# Designing a minibinder against a Eubacteriales acetyltransferase domain protein

A loop phenylalanine, offering both its aromatic ring and its backbone to a partner, was the most distinctive residue of this site on an acetyltransferase domain protein from Eubacteriales. Nearby helices added a tryptophan, an isoleucine and acidic side chains.

Target sequence: MSNIIIREYKTQDWPRIEEIHDCARKIELQFAGLEDAFIPFAQAAIDEGLFDYTVVVGQLNDSVVGFVAYSEDEIAWIYVDPSVMRQGIGKSLVKHAIENTTCRPLMLEVLVGNEPALRLYEAMGFETLEILSGSMPGNESFKVSVHSMQLKTA

Starting binder, 87 residues: MDVKTIARAELDDRTALELRRIDGRYYLVLLFDDEVQAQREMPDRRAAEAKLRRQGVGAYLNGNARRPTVVYLDGGEPDEENLLALR

Co-folded model of the target and the binder:
Amino acid sequence: MSNIIIREYKTQDWPRIEEIHDCARKIELQFAGLEDAFIPFAQAAIDEGLFDYTVVVGQLNDSVVGFVAYSEDEIAWIYVDPSVMRQGIGKSLVKHAIENTTCRPLMLEVLVGNEPALRLYEAMGFETLEILSGSMPGNESFKVSVHSMQLKTA
Amino acid sequence: MDVKTIARAELDDRTALELRRIDGRYYLVLLFDDEVQAQREMPDRRAAEAKLRRQGVGAYLNGNARRPTVVYLDGGEPDEENLLALR
């Protein structure tokens, strides 16, 4: 049983969430066959506007092991340290975002090929609205397809 | 190399985003503890200012930054279209 604590991001978390993003994003891209499209955390934060969102971290035994960035209608970032997967951290972060937002539908995107994330979001009540194709933000030479998923009700 | 820092927005207590002109091109530069972490070239000054302002306002509205203010430094003056924090 995981003892997961969710709290607001603090600036001292920057190096740790950078490490988490860079490890987890590489794995996410591998699922989609997009390994060469990797962008380091600080560049992605510029490109995607990390601080445009509410940022919270998940702690396991006093260690930061994941984070989520969300707005009232979007979950834009979510990453979990790969070394602690299958301990409910991703679910806890998604649950936090669901419980702390009021706009519905609540939206997110999952790379086509990222089956573990797709299954997590489906178990949380999200459903694929459509599959969208386009250029990867911040790395536009790469084409991507995503599940555009929505949660209509809490 | 001709580097000018034009403007800066706070993202949180230790993180900032700066608009810089480097050899005639415009960049957004992310800093942590005033050390450069990344930079990304922007198409032009207007696009760079718009993104800088949007992220500064976003960081303020989400409680990460204390002020939504873009501060202009030596080598730059505010574009009137981009003076969001001056109301």
């Amino acid at each position: 049983m995981s003892n997961i604590i969710i709290r607001e991001y603090k600036t001292q978390d920057w190096p740790r969430i950078e490490e988490i993003h860079d490890c987890a994003r590489k794995i996410e891209l591998q699922f989609a066959g997009l390994e060469d499209a990797f962008i380091p955390f600080a560049q992605a934060a510029i490109d995607e506007g990390l601080f445009d969102y509410t940022v919270v971290v998940g702690q396991l035994n006093d260690s930061v092991v994941g984070f989520v960035a969300y707005s009232e209608d979007e979950i834009a970032w979510i990453y979990v340290d790969p070394s602690v997967m299958r301990q409910g951290i991703g679910k806890s972060l998604v649950k936090h975002a669901i419980e702390n937002t009021t706009c519905r539908p609540l939206m997110l995107e999952v790379l086509v090929g990222n089956e573990p994330a797709l299954r997590l979001y489906e178990a949380m009540g999200f459903e694929t609205l459509e599959i969208l194709s386009g250029s990867m933000p911040g790395n536009e030479s790469f084409k991507v397809s995503v599940h555009s998923m929505q949660l209509k009700t809490a | 190399m001709d580097v000018k820092t034009i403007a800066r927005a706070e993202l949180d207590d230790r993180t900032a985003l700066e608009l810089r002109r480097i050899d005639g091109r415009y960049y957004l530069v992310l800093l942590f503890d005033d050390e450069v972490q990344a930079q990304r070239e922007m198409p032009d000054r207007r696009a760079a200012e718009a993104k800088l302002r949007r992220q500064g306002v976003g960081a303020y509205l989400n409680g990460n930054a204390r002020r939504p203010t873009v501060v202009y430094l030596d080598g730059g003056e505010p574009d009137e279209e981009n003076l969001l924090a001056l109301r």

All complexes were modelled, so both structures and binding outcomes were predictions rather than measurements.

At the start, the binder's strands laid L28, L30 and F32 across target W14 and I46, while binder R40 formed a salt bridge with target D47. Binder helix 1 hydrogen-bonded to the target backbone between I46 and D52, and binder L11 and N64 rested against the phenylalanine, F51.

1. The first swap, L30T in binder strand 3, made the modelled interface deteriorate sharply. The leucine had lain against target W14 and I46, and with threonine the binder could not be placed reliably. A shorter, partly polar side chain probably covered this hydrophobic patch poorly. The starting design remained the running best.

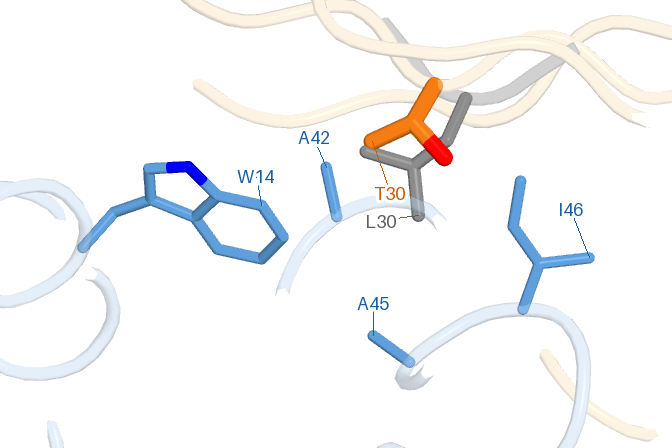
Binder L30T beside target W14, A42, A45 and I46, with the old side chain gray, the new one orange and target residues blue. The close-ups each come from a single predicted structure, whose polar contacts are dashed; the discussion ignores those that don't recur across predictions.

2. With A38Y in binder strand 4, the modelled interface deteriorated severely, and the swap was dropped. Alanine had fitted against target A42 and Q43, whereas the variant had no well-defined binding position. So close to the target helix, there may have been room for a methyl group but not a ring.

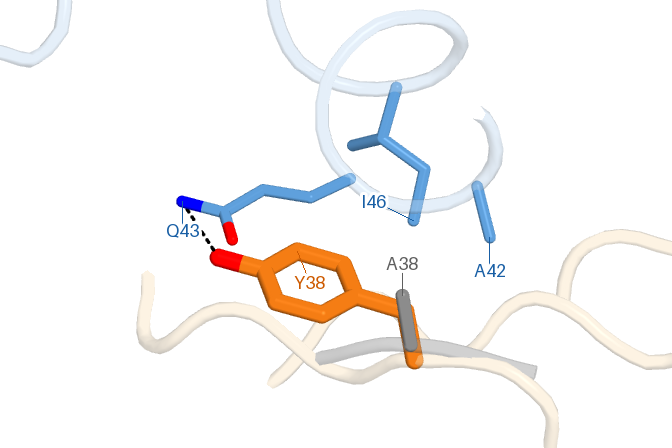
Binder A38Y with target A42, Q43 and I46.

3. R14K, in a binder loop, improved the modelled interface and gave a new running best. Lysine kept the positive charge and leaned on target T11 as arginine had. Binder D12 gained a hydrogen bond to that threonine, while binder R40 lost its packing against target D47 but kept the salt bridge. The slimmer lysine may have let the neighbouring aspartate settle into place.

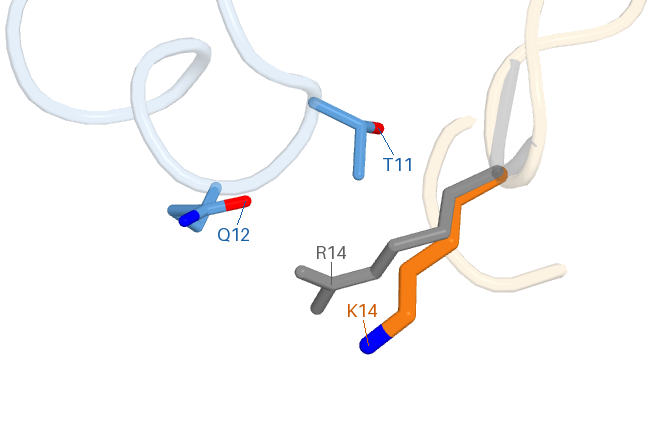
Binder R14K with target T11 and Q12.

4. The modelled interface deteriorated with the binder loop swap N64P, which was set aside. Asparagine had touched target F51, but proline found no lasting partner. Gains elsewhere, including a hydrogen bond from binder D13 to target T11, apparently did not make up for losing that contact with the phenylalanine.

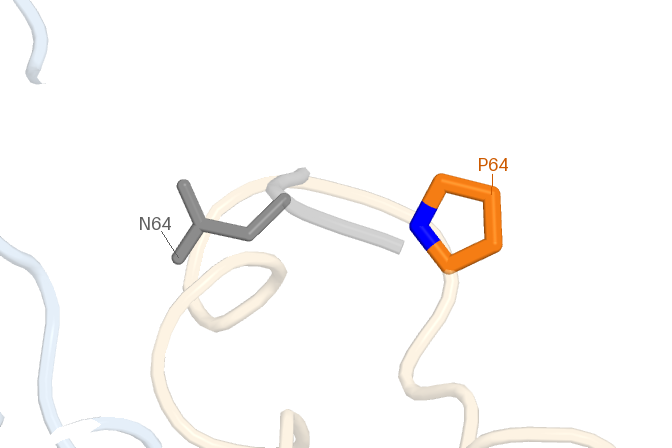
Binder N64P, with the old binder laid onto the new pose.

5. R40M in binder strand 4 brought a large deterioration in the modelled interface, so arginine stayed. It had both packed against target I46 and paired its charge with target D47. Methionine reached both residues but, being neutral, could not form the salt bridge, which suggested that packing alone was insufficient here.

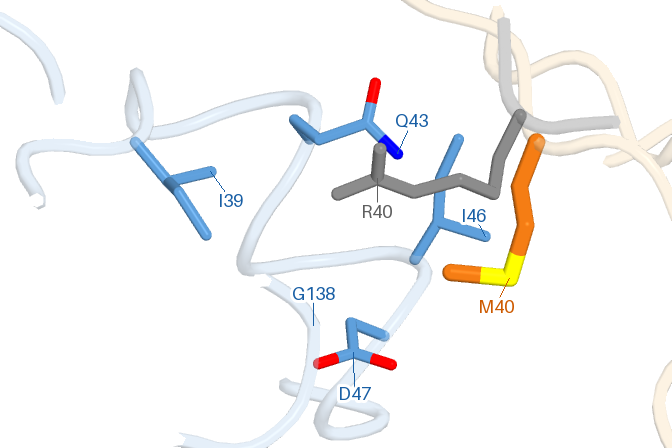
Binder R40M with target I39, Q43, I46, D47 and G138.

6. When K14A and A38T were made together, the modelled interface deteriorated greatly, and neither was kept. The binder's loop lysine had contacted target T11, and its strand alanine target A42 and Q43, but the variant gave no dependable complex. Shortening the lysine or crowding the target helix with a branched threonine could each have been responsible.

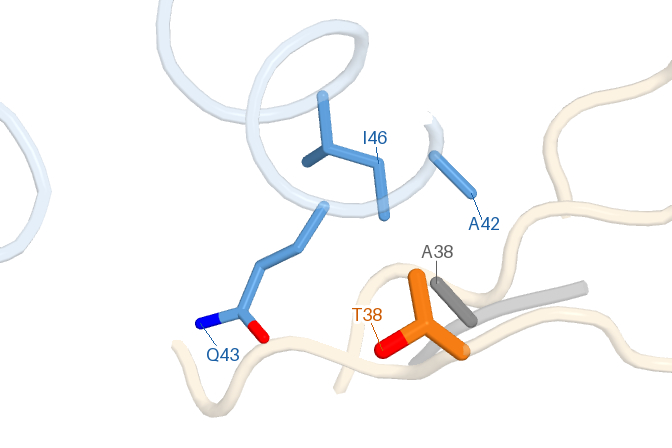
Binder A38T with target A42, Q43 and I46.

7. Q55L in binder helix 1 caused the modelled interface to deteriorate and was discarded. Glutamine had hydrogen-bonded to the backbone of target I46 and rested on target G49; leucine only grazed these and target D52. Binder K51 picked up a bond to the same backbone, and binder R54 a salt bridge to target D52. Even so, the exposed backbone seemed to suit an amide better than a hydrocarbon.

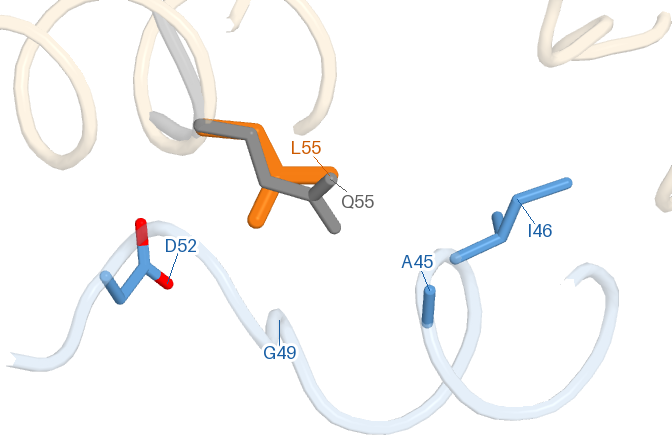
Binder Q55L with target A45, I46, G49 and D52.

8. Pairing T15I in binder strand 2 with N64P made the modelled interface deteriorate steeply, leaving the running best unchanged. Threonine had touched only target F51, and isoleucine reached target W14 as well, but proline again gave up the loop's contact with F51. The binder helix also changed partners: K51 moved its backbone bond from target D47 to I46, and Q55 let go of target I46 and G49. That rearrangement may have been costly, though it could not be assigned to either swap alone.

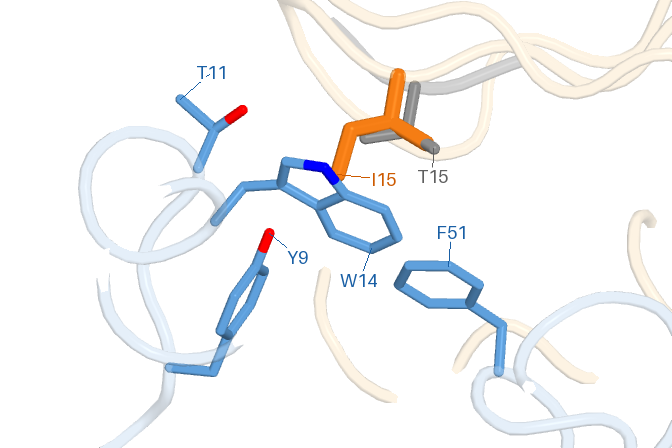
Binder T15I with target Y9, T11, W14 and F51.

9. After K51Y in binder helix 1, the modelled interface deteriorated badly, and lysine was retained. It had donated a hydrogen bond to the backbone of target D47, whereas the tyrosine variant's placement was uncertain. A flexible amine plausibly suited this acidic end of the target helix better than a bulky, neutral ring.

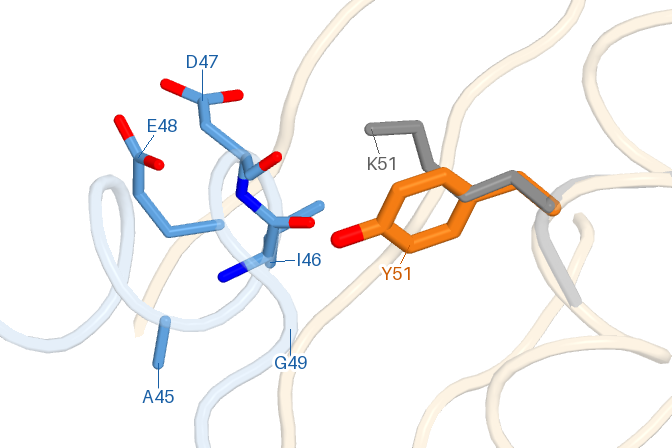
Binder K51Y, laid onto the earlier design's pose, with target A45, I46, D47, E48 and G49.

10. F32D in binder strand 3 produced a major deterioration in the modelled interface and was not carried forward. Phenylalanine had covered target W14 and P15, and no trustworthy arrangement emerged with aspartate. The swap probably removed a broad nonpolar contact while putting a charge where shedding water would be expensive.

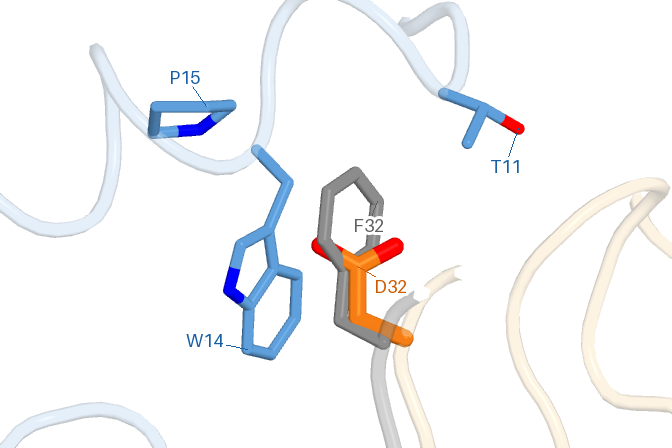
Binder F32D with target T11, W14 and P15.

11. The modelled interface deteriorated with L11Y in binder strand 1, so leucine stayed. Both side chains lay against target F51, and the variant even added contacts, including a hydrogen bond between the backbones of binder G56 and target F51. The contacts did not explain this result.

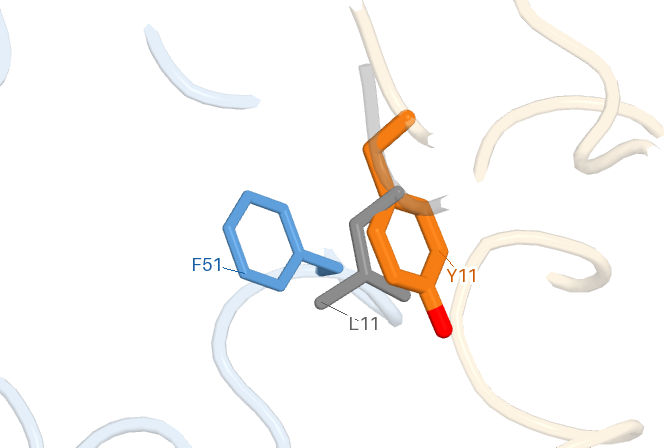
Binder L11Y with target F51.

12. Together, T15I and D79H improved the modelled interface, and both entered the running best. Binder I15 spanned target W14 and F51, where threonine had met only F51, and binder D13 came to rest on target T11. Position 79, in binder strand 6, had no persistent target contact before or after. A hydrophobic bridge between the aromatic residues was an appealing explanation, but the trial did not separate the swaps.

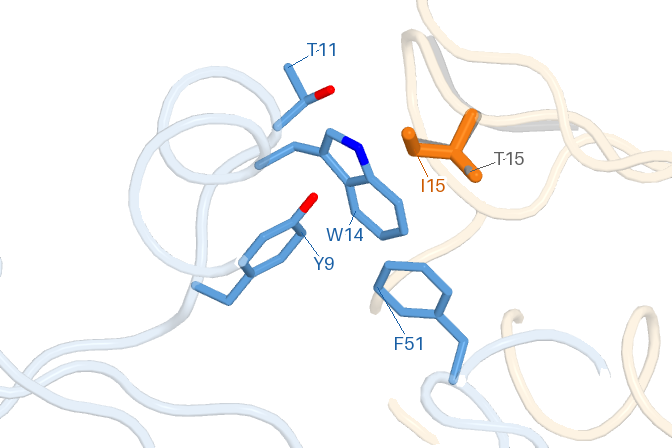
Binder T15I with target Y9, T11, W14 and F51.

13. On this background, N64P improved the modelled interface and was kept. Proline preserved the binder loop's contact with target F51 and added target Y9, although binder D13 slipped off target T11. Proline rings often sit well against aromatic side chains, and this packing, absent in trials 4 and 8, may account for the gain. The design differed from that of trial 8 only by D79H, so that swap mattered in this combination, for reasons its contacts did not reveal.

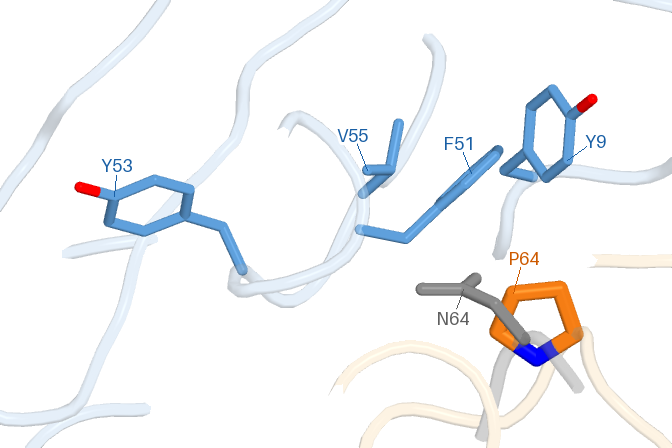
Binder N64P with target Y9, F51, Y53 and V55.

14. K14H combined with R40L made the modelled interface deteriorate sharply, and both were dropped. Histidine maintained the binder loop's contact with target T11. Leucine lay against target I46 and D47 but lacked arginine's salt bridge to D47 and its hydrogen bond to the backbone of target G138. Binder I15 also lost touch with target F51. Given trial 5, removing the arginine was the likelier cause, though histidine may have contributed.

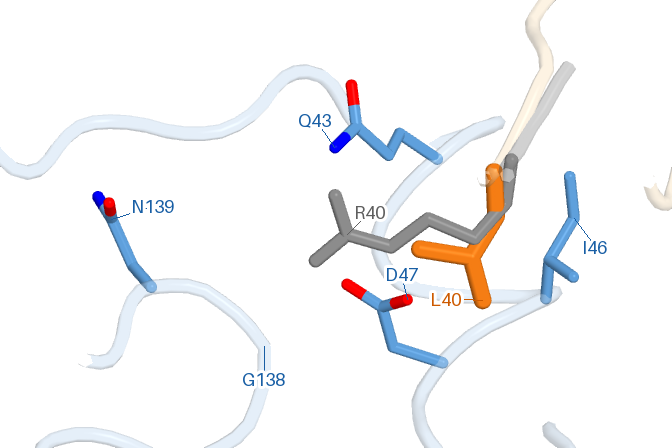
Binder R40L with target Q43, I46, D47, G138 and N139.

15. Reversing the binder's charge with R40E led to a severe deterioration of the modelled interface, and the running best stood. Glutamate still touched target I46, but put a negative charge beside target D47 in place of the salt bridge. Hydrogen bonds from binder Q55 and A59 to the target backbone also disappeared, suggesting that the repulsion unsettled the binder helix too.

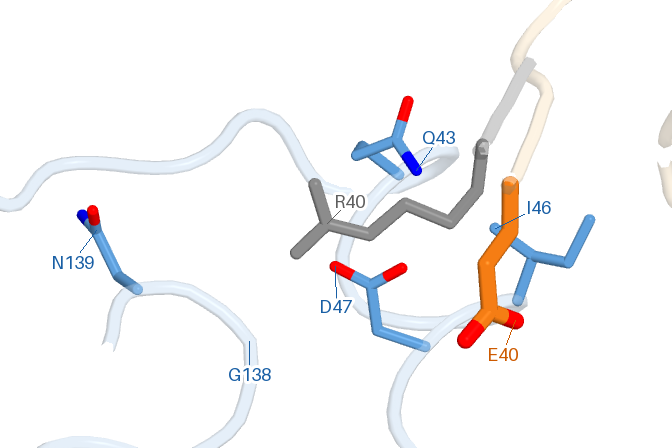
Binder R40E with target Q43, I46, D47, G138 and N139.

16. With R40Y, the modelled interface deteriorated greatly, and the binder kept its arginine. Tyrosine packed against target I46 and D47 and hydrogen-bonded to the aspartate. A neutral hydroxyl nevertheless appeared a poor substitute for a group that could both pair with that charge and reach the backbone of target G138.

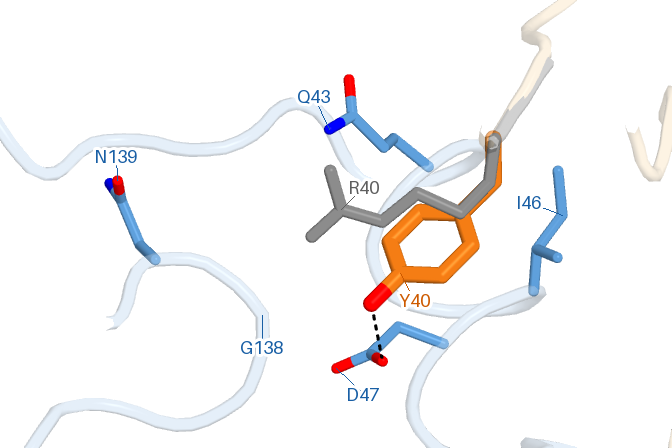
Binder R40Y with target Q43, I46, D47, G138 and N139.

17. R54N and Q55N, both in binder helix 1, made the modelled interface deteriorate heavily and were discarded. In the running best, binder R54 formed a salt bridge with target D52, while binder Q55 bonded to the backbone of target I46 and lay on G49. The asparagines merely brushed the target, and the backbone bond between binder A59 and target F51 was lost. Both were probably too short, and one also removed a charge, but their separate effects were unresolved.

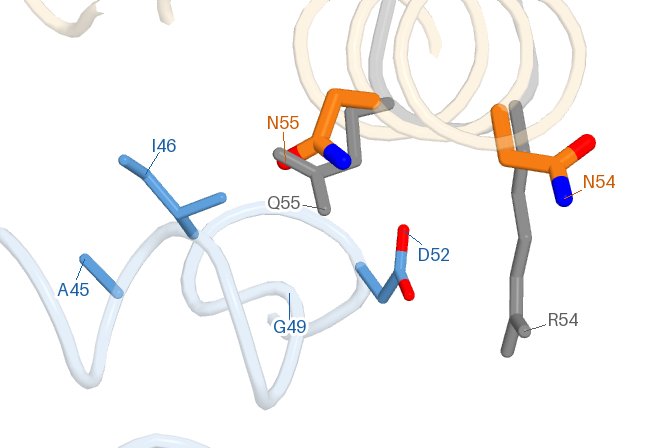
Binder R54N and Q55N with target A45, I46, G49 and D52.

The best design overall came from trial 13 and carried R14K, T15I, N64P and D79H. Its modelled interface was greatly improved over the start and was predicted with confidence.

Final sequence: MDVKTIARAELDDKIALELRRIDGRYYLVLLFDDEVQAQREMPDRRAAEAKLRRQGVGAYLNGPARRPTVVYLDGGEPHEENLLALR

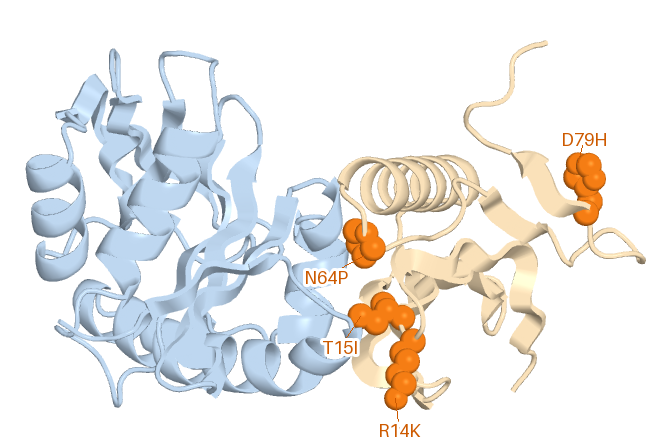
The whole final complex, with the target pale blue, the binder pale orange and side chains that differ from the start as orange spheres.

Taken together, the predictions favored a binder that covered target W14, I46 and F51 with nonpolar side chains: leucines at binder positions 11, 28 and 30, isoleucine at 15 and phenylalanine at 32. They preferred a small alanine at binder position 38, against the target helix, and lysine over arginine at 14. Binder I15 and P64 were favored only in designs that also carried H79, so they are best considered as a set.

Around that core, the models favored long polar side chains. Binder R40, paired with target D47, outperformed every replacement tried. Binder K51 and Q55 bonded to the target backbone and binder R54 met target D52, supported by hydrogen bonds from the untested binder residues A59 and N62. The predictions argued against small polar residues at binder positions 30 and 32, tyrosine at 11, 38 or 51, a neutral or acidic residue at 40, leucine at 55, and shortening 54 and 55 together.